# Mutating a minibinder against Msr8512

The target is the Msr8512 protein from Mesorhizobium.

Target sequence: MTDSMLPILRQLHDADGDRARADILLRMPDAVVMTFHPVIDAACHRAGFEAGANFLAVRVSLSLAVRDGKGQPPAELAIVAEQFRIGMAEFSAGAS

Starting binder sequence: MSLYEALKKAFSKAFKEILKVYEKYVKETEEFIEDEELKKELRQGLKVLKSIAQILEKTKNPEFYEVMLKVIIRYFKDLEEKVFS

A model of the two together, with the target as the first chain:
């Protein structure tokens, strides 16, 4: 298990800038994020990518939130997570 | 002045100033809205903005901060259009 995560963590650390790190975080499956978020968070901080750590924290919070009777997460958290997702994607793209 | 224009003028300022502008507009605007669902959405937008502001307060990446300001301004522009169209 740990060895299967090593390439992703190495990619995150060795990425050429925070835009590349953002792309890696966006592509991570939910299962990977939920299993390894403490390690991914530490990797973001080691790389100096605090924005990535914040994005990860919001994504984890959304996944952990108790759903309502229709299976939906709290509306405020879902909207917050979507704005951070959009922002991370635009940051990753580096549109000018 | 519309909510969008007020937020746009605050674009280059700290996110806390944008929050102050939005709080004022919510307070002033609720008096003229009869649709309870639209009032609820406006108040939900305030909660969203407060949550994002708290998270970004901890962020020291100015490029990402700037991107998030643009994203949030677009979100509130769309919300304003929904409330007043």
């Amino acid at each position: 298990m740990t060895d299967s995560m090593l390439p992703i963590l190495r990619q995150l650390h060795d990425a050429d800038g925070d835009r590349a790190r953002a792309d890696i975080l966006l592509r991570m499956p939910d299962a990977v994020v939920m299993t390894f978020h403490p390690v991914i968070d530490a990797a973001c901080h080691r790389a100096g990518f605090e924005a990535g750590a914040n994005f990860l924290a919001v994504r984890v919070s959304l996944s952990l939130a108790v759903r309502d009777g229709k299976g939906q997460p709290p509306a405020e958290l879902a909207i917050v997570a979507e704005q951070f997702r959009i922002g991370m994607a635009e940051f990753s793209a580096g549109a000018s | 002045m519309s909510l969008y224009e007020a937020l746009k003028k605050a674009f280059s300022k700290a996110f806390k100033e944008i929050l102050k502008v939005y709080e004022k507009y919510v307070k002033e605007t609720e008096e003229f809205i009869e649709d309870e669902e639209l009032k609820k959405e406006l108040r939900q937008g305030l909660k969203v903005l407060k949550s994002i502001a708290q998270i970004l307060e901890k962020t020291k990446n100015p490029e990402f901060y700037e991107v998030m300001l643009k994203v949030i301004i677009r979100y509130f522009k769309d919300l304003e259009e929904k409330v007043f169209s």

All structures and binding effects described here are computed predictions, not experimental measurements.

## Trial 1: R74->E and Y75->E

With R74->E and Y75->E in helix 4, the binder is predicted to bind much more weakly than the starting design, our first reference. Binder R74 forms a salt bridge with target E90, while binder Y75 lies against target I79 and Q83. The mutant has no reliable placement. Plausibly, one glutamate repels target E90 and the other removes aromatic packing.

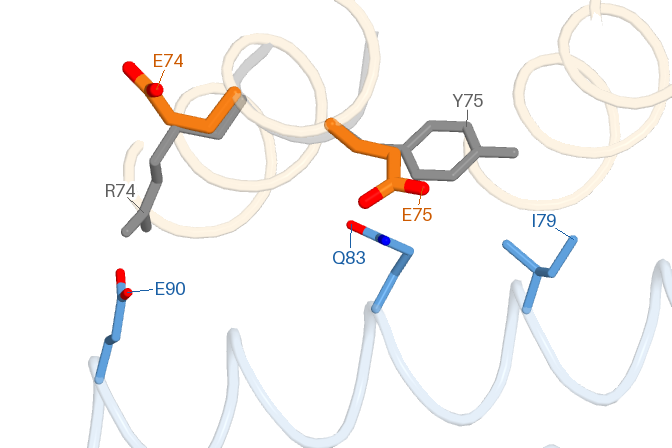
R74->E and Y75->E near target I79, Q83 and E90, with old side chains gray, new ones orange and target residues blue. Only one of the repeated predictions is pictured each time, with dashes for its possible hydrogen bonds; the text follows the consensus of the predictions, so the two can differ.

## Trial 2: E63->Y and F64->K

E63->Y and F64->K, also in helix 4, give much weaker predicted binding. In the reference, binder E63 pairs with target R19 and touches target F91, and binder F64 nestles among target A51, F84, M88 and F91. The mutant's pose is uncertain, but burying a charged lysine in that hydrophobic patch is probably costly.

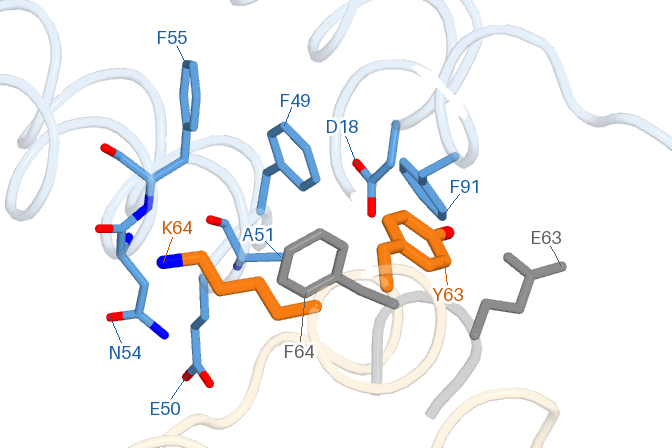
F64->K and E63->Y overlaid on the reference pose, near target D18, A51, N54 and F91.

## Trial 3: L56->I and K60->W

The binder carrying L56->I in helix 3 and K60->W in the following loop is predicted to bind more weakly. Its leucine rested on target F84, which isoleucine only grazes. Tryptophan likewise loses the packing and backbone hydrogen bond that the lysine had with target E50. Either loss could matter.

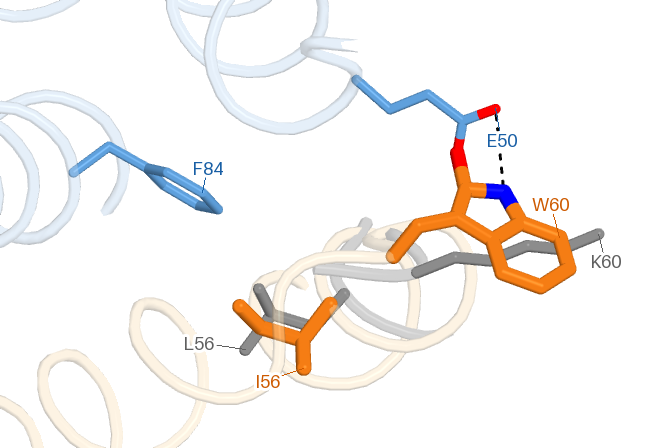
K60->W and L56->I beside target E50 and F84.

## Trial 4: K58->A, V67->Y and Y75->F

Combining K58->A, V67->Y and Y75->F sharply weakens predicted binding. Binder K58, in the loop, hardly reaches the target, whereas binder V67 in helix 4 fits against target G87 and F91. Glycine lets a helix approach closely, so tyrosine may be too bulky there. Binder Y75 also loses its hydroxyl, and without a dependable pose the cause stays open.

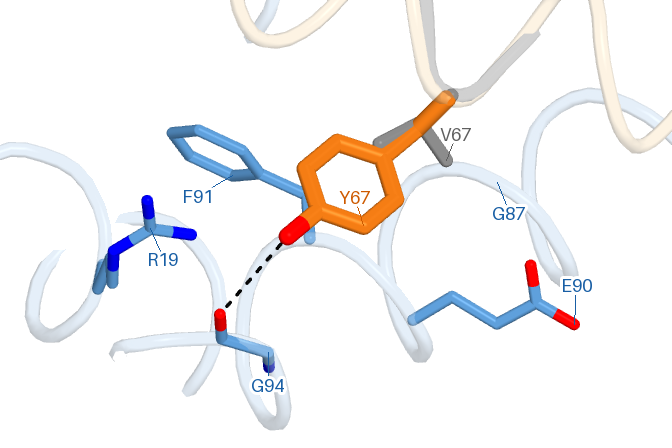
V67->Y with target R19, G87, E90, F91 and G94.

## Trial 5: Q44->H and V71->A

After Q44->H and V71->A, the design is predicted to bind far more weakly. Binder Q44 in helix 3 normally touches target I79, and binder V71 in helix 4 meets target Q83 and I86. No convincing complex emerges. Alanine may leave a gap between the helices, though the stiffer histidine could contribute too.

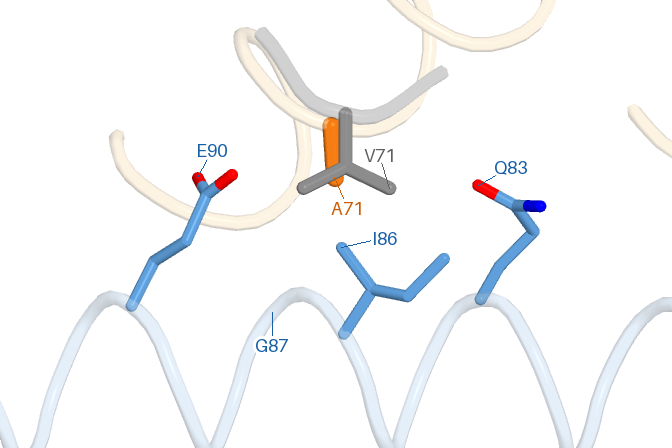
V71->A facing target Q83, I86, G87 and E90.

## Trial 6: Y25->E, L56->I and T59->N

Y25->E, L56->I and T59->N together weaken predicted binding. This time binder I56 stays against target F84, and binder N59 in the loop settles onto target A51, but binder E63 loses contact with target F91. Binder position 25, in helix 2, makes no lasting target contact, so any effect of its new charge is presumably indirect.

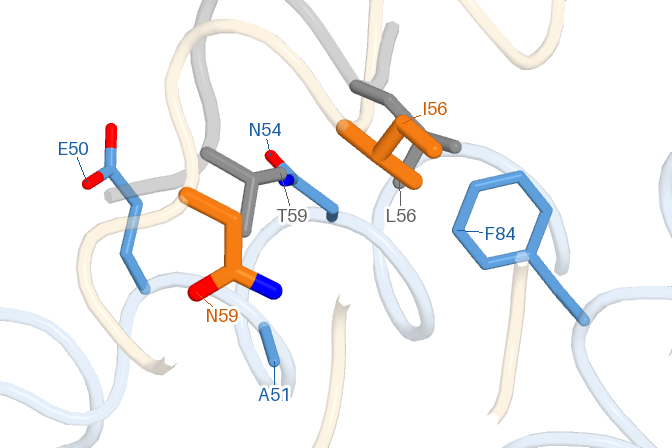
T59->N and L56->I near target E50, A51, N54 and F84.

## Trial 7: E63->Q and V71->Y

The E63->Q and V71->Y mutant is predicted to bind much more weakly. Glutamine removes the charge that pairs with target R19, and tyrosine puts a large ring where valine fits against target Q83 and I86. Crowding is a reasonable guess, although the mutant cannot be placed with confidence.

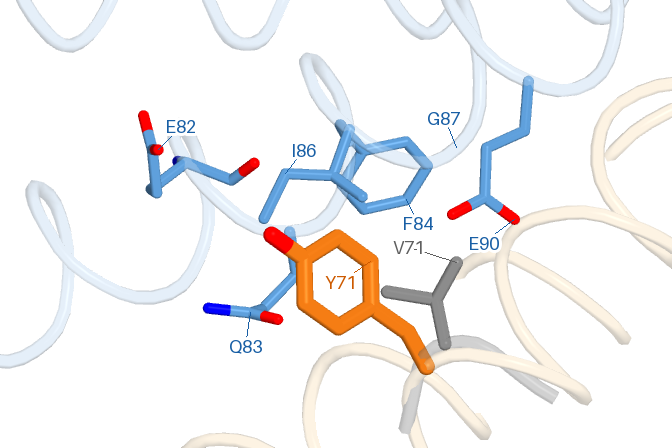
V71->Y overlaid on the reference pose, near target Q83, I86, G87 and E90.

## Trial 8: T59->N and E63->D

T59->N with E63->D leaves predicted binding about the same, and the reference stays. Binder N59, like the threonine, only brushes target E50, A51 and N54. The shorter binder D63 gives up the salt bridge to target R19 and just skims target F91 and S96. That bridge therefore seems dispensable, at least while the negative charge remains.

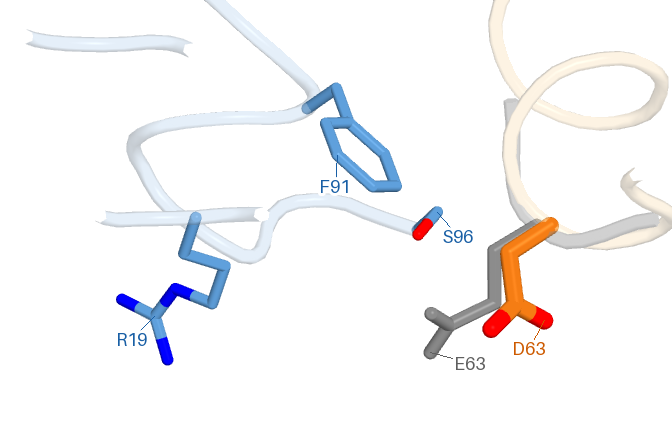
E63->D with target R19, F91 and S96.

## Trial 9: K60->Y and V67->L

With K60->Y and V67->L, the binder is predicted to bind more weakly. Tyrosine preserves the lysine's packing and backbone hydrogen bond with target E50. Leucine keeps target F91 but loses target G87, suggesting that a longer side chain fits this close approach less well.

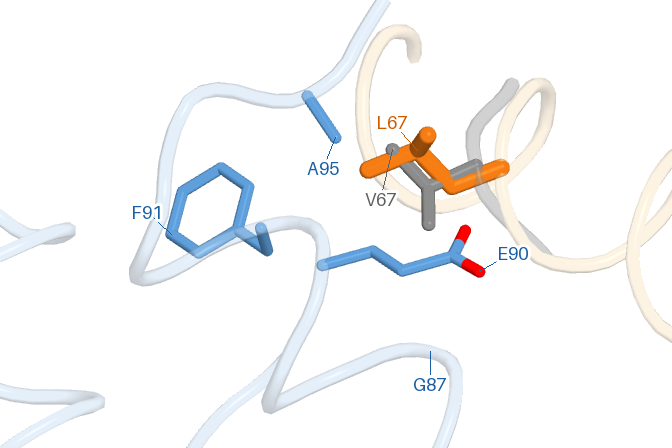
V67->L beside target G87, E90, F91 and A95.

## Trial 10: F32->K, T59->N and D78->R

The combination of F32->K, T59->N and D78->R is predicted to bind more tightly and becomes the reference. Binder N59 still only grazes target E50, A51 and N54. Binder positions 32 (helix 2) and 78 (helix 4) have no persistent target contact before or after, so contacts do not explain the gain. The added positive charge might complement target E50, E76 and E90 from a distance.

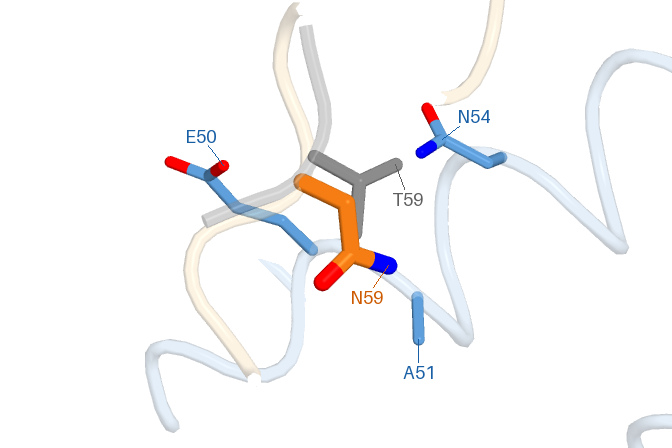
T59->N near target E50, A51 and N54.

## Trial 11: E63->W and M68->V

E63->W and M68->V make predicted binding far weaker than the new reference's. Tryptophan replaces the acid facing target R19 with a bulky ring. In helix 4, binder M68 reaches target Q83 and F84, which a short, branched valine may fail to do. The pose is too uncertain to confirm either effect.

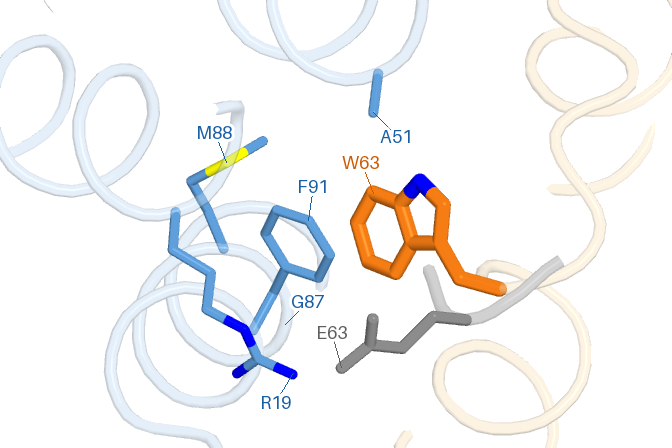
E63->W overlaid on the reference pose, near target R19, M88 and F91.

## Trial 12: E63->L, F64->H and R74->Y

Carrying E63->L, F64->H and R74->Y, the design is predicted to bind much more weakly. It loses the charges that pair with target R19 and E90, and offers a smaller, more polar ring to the hydrophobic patch around target F84 and M88. No trustworthy pose results, and any of these changes could be responsible.

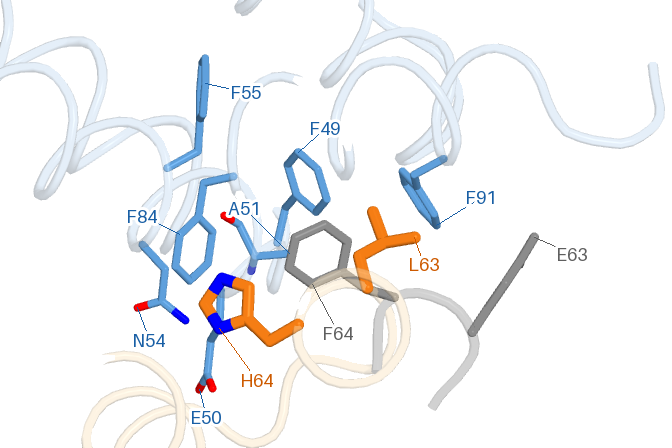
F64->H and E63->L overlaid on the reference pose, near target A51, F84 and F91.

## Trial 13: F11->T and K70->R

F11->T and K70->R tighten predicted binding, and both enter the reference. Binder K70 in helix 4 had no stable partner, but arginine hydrogen-bonds to the backbone of target A95 and S96 and rests against the latter. Its longer reach and branched array of donors suit exposed carbonyls. This is the likelier source of the gain, though binder T11, in a loop outside the interface, could help indirectly.

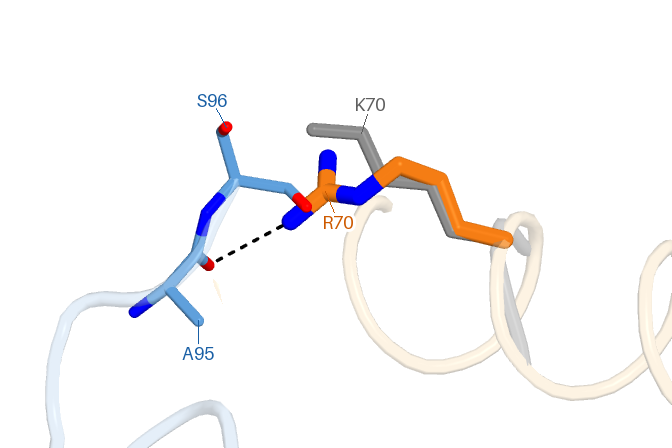
K70->R beside target A95 and S96.

## Trial 14: A6->K and V67->A

The A6->K and V67->A mutant is predicted to bind more weakly. Binder position 6, in helix 1, stays out of the interface. Binder V67 sat against target G87, which alanine scarcely reaches, so lost packing is a plausible cause. A new salt bridge from binder R70 to target E90 apparently does not compensate.

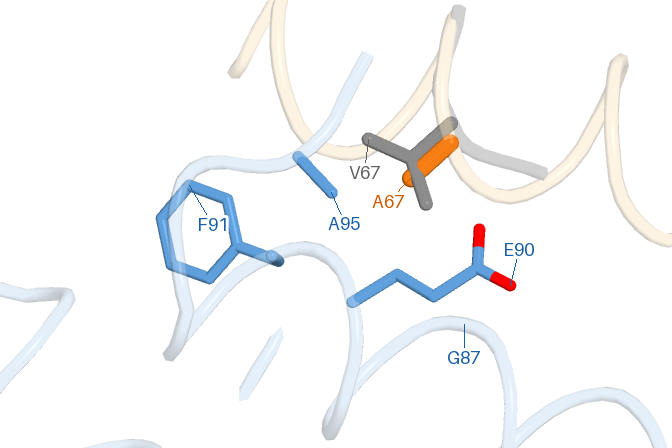
V67->A with target G87, E90, F91 and A95.

## Trial 15: A6->K, L46->V and V67->A

A6->K and V67->A, now joined by L46->V in helix 3, again weaken predicted binding. Binder positions 6 and 46 do not engage the target, and here binder A67 does pack against target G87. Binder Q44 gains contact with target E76, and binder K47 and K60 gain salt bridges to target E76 and E50, respectively. These contacts leave the decline unexplained.

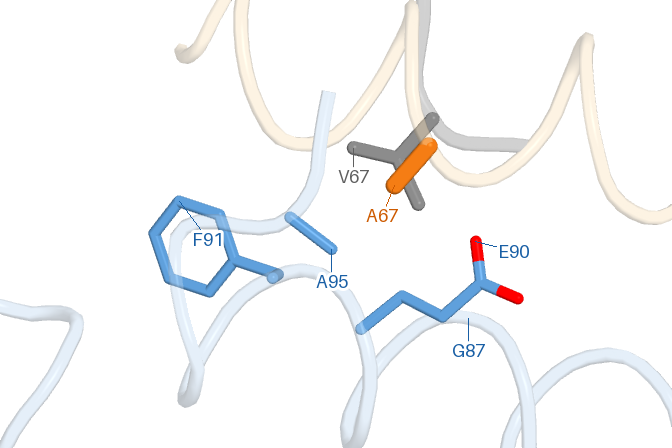
V67->A facing target G87, E90, F91 and A95.

## Trial 16: K60->L and E63->V

With K60->L and E63->V, the design is predicted to bind far more weakly. Leucine all but loses target E50, and valine keeps target F91 but cannot pair with target R19. Binder I72 also leaves target Q83, while binder Q44 picks up target E76. Hydrophobic side chains probably suit these charged neighbors poorly.

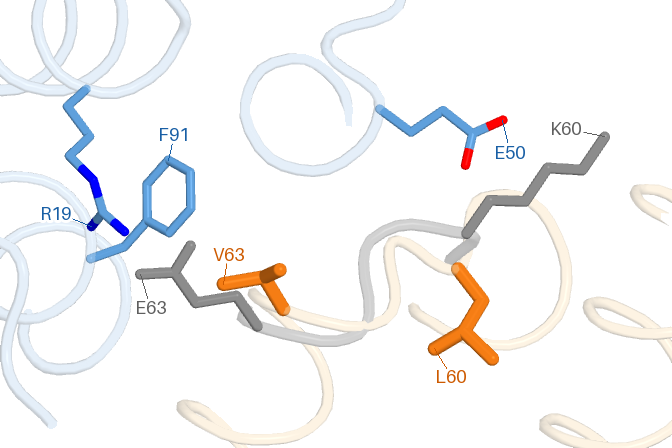
E63->V and K60->L near target R19, E50 and F91.

## Trial 17: Q44->Y, K60->H and V67->S

Q44->Y, K60->H and V67->S bring a large drop in predicted binding. Tyrosine loses the glutamine's contact with target I79, whereas histidine hydrogen-bonds to target E50, where lysine packed. Serine still meets target G87, but may pay for burying its hydroxyl. The individual costs cannot be separated.

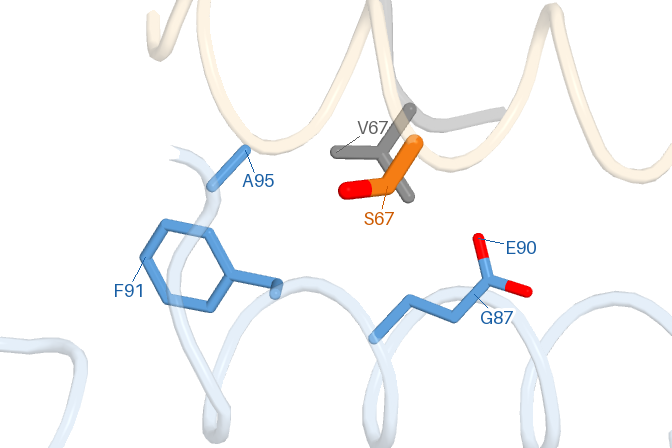
V67->S beside target G87, E90, F91 and A95.

## Trial 18: L56->K and N59->S

The binder with L56->K and N59->S is predicted to bind more weakly. Lysine abandons target F84, and serine merely brushes target E50. Binder Q44, I52 and K60 lose their packing with target I79, F84 and E50, respectively, while binder N61 gains contacts along target G48 to E50. The interface seems to shift, perhaps because a charge suits the aromatic surface poorly.

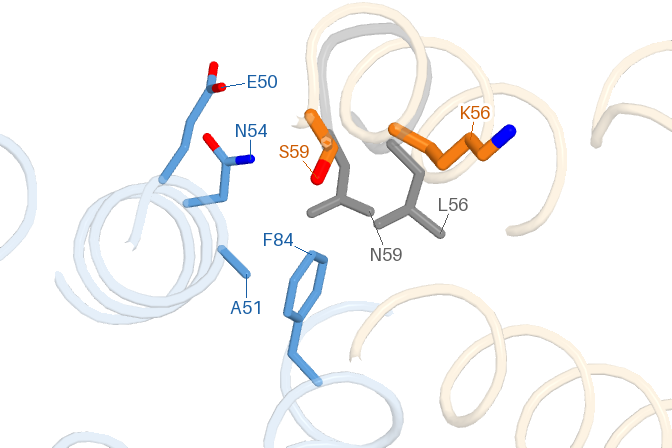
N59->S and L56->K with target E50, A51, N54 and F84.

## Trial 19: A6->K and S12->P

With A6->K and S12->P, the design is predicted to bind more tightly and becomes the reference. Neither position holds a target contact before or after, and binder V48 loses its contact with target E76, so the interface offers no explanation. Proline might stiffen its loop, and lysine adds positive charge. Since A6->K is tolerated here, V67->A looks the likelier liability in trials 14 and 15.

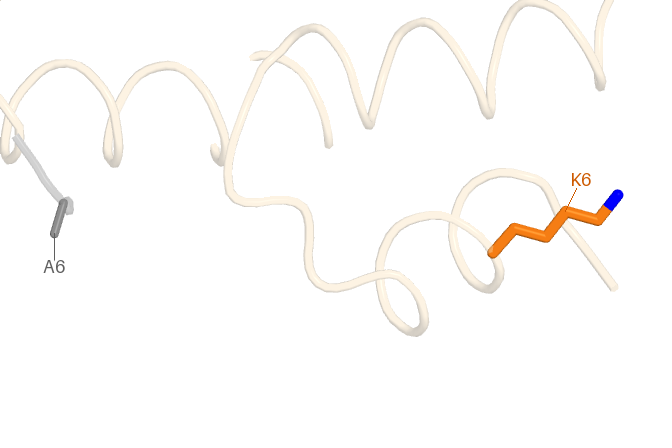
A6->K, with the previous binder overlaid on the new pose and no target residue close enough to draw.

## The final design

The best design, from trial 19, carries A6->K, F11->T, S12->P, F32->K, T59->N, K70->R and D78->R. It is predicted to bind much more tightly than the start, with a confidently modelled interface.

Final binder sequence: MSLYEKLKKATPKAFKEILKVYEKYVKETEEKIEDEELKKELRQGLKVLKSIAQILEKNKNPEFYEVMLRVIIRYFKRLEEKVFS

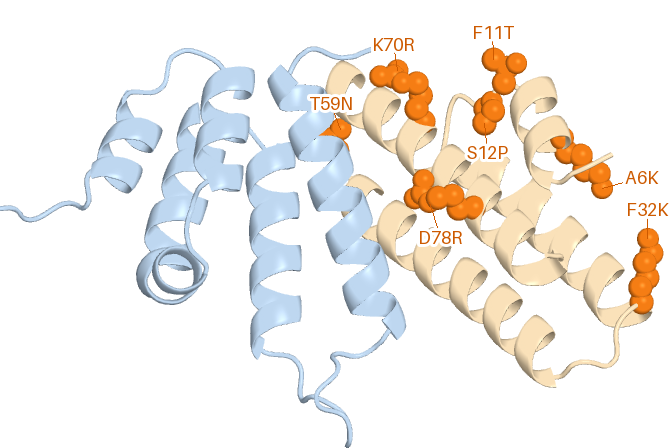
The final complex, with the target pale blue, the binder pale orange and mutated side chains as orange spheres.

## What this target wants

The predictions favor a hydrophobic face on binder helices 3 and 4. Binder F64 supplies an aromatic ring to target A51, F84, M88 and F91, while binder I52, I55, L56 and M68 surround target F84. Binder Q44, V48 and Y75 cover target I79. Valine appears well sized at binder positions 67 and 71, opposite target G87 and I86.

Around this core, the favored design has an acid at binder position 63 near target R19 and an arginine at binder position 70 reaching the target's C-terminal backbone. It keeps binder K60 in the loop, and salt bridges from binder K47 and R74 to target E76 and E90.

The predictions argue against charges in the core, resizing either helix 4 valine, and stripping charges from the rim. Changes outside the interface, including added positive charge, accompany the predicted gains. Because every trial combines mutations, these preferences for single positions remain inferences.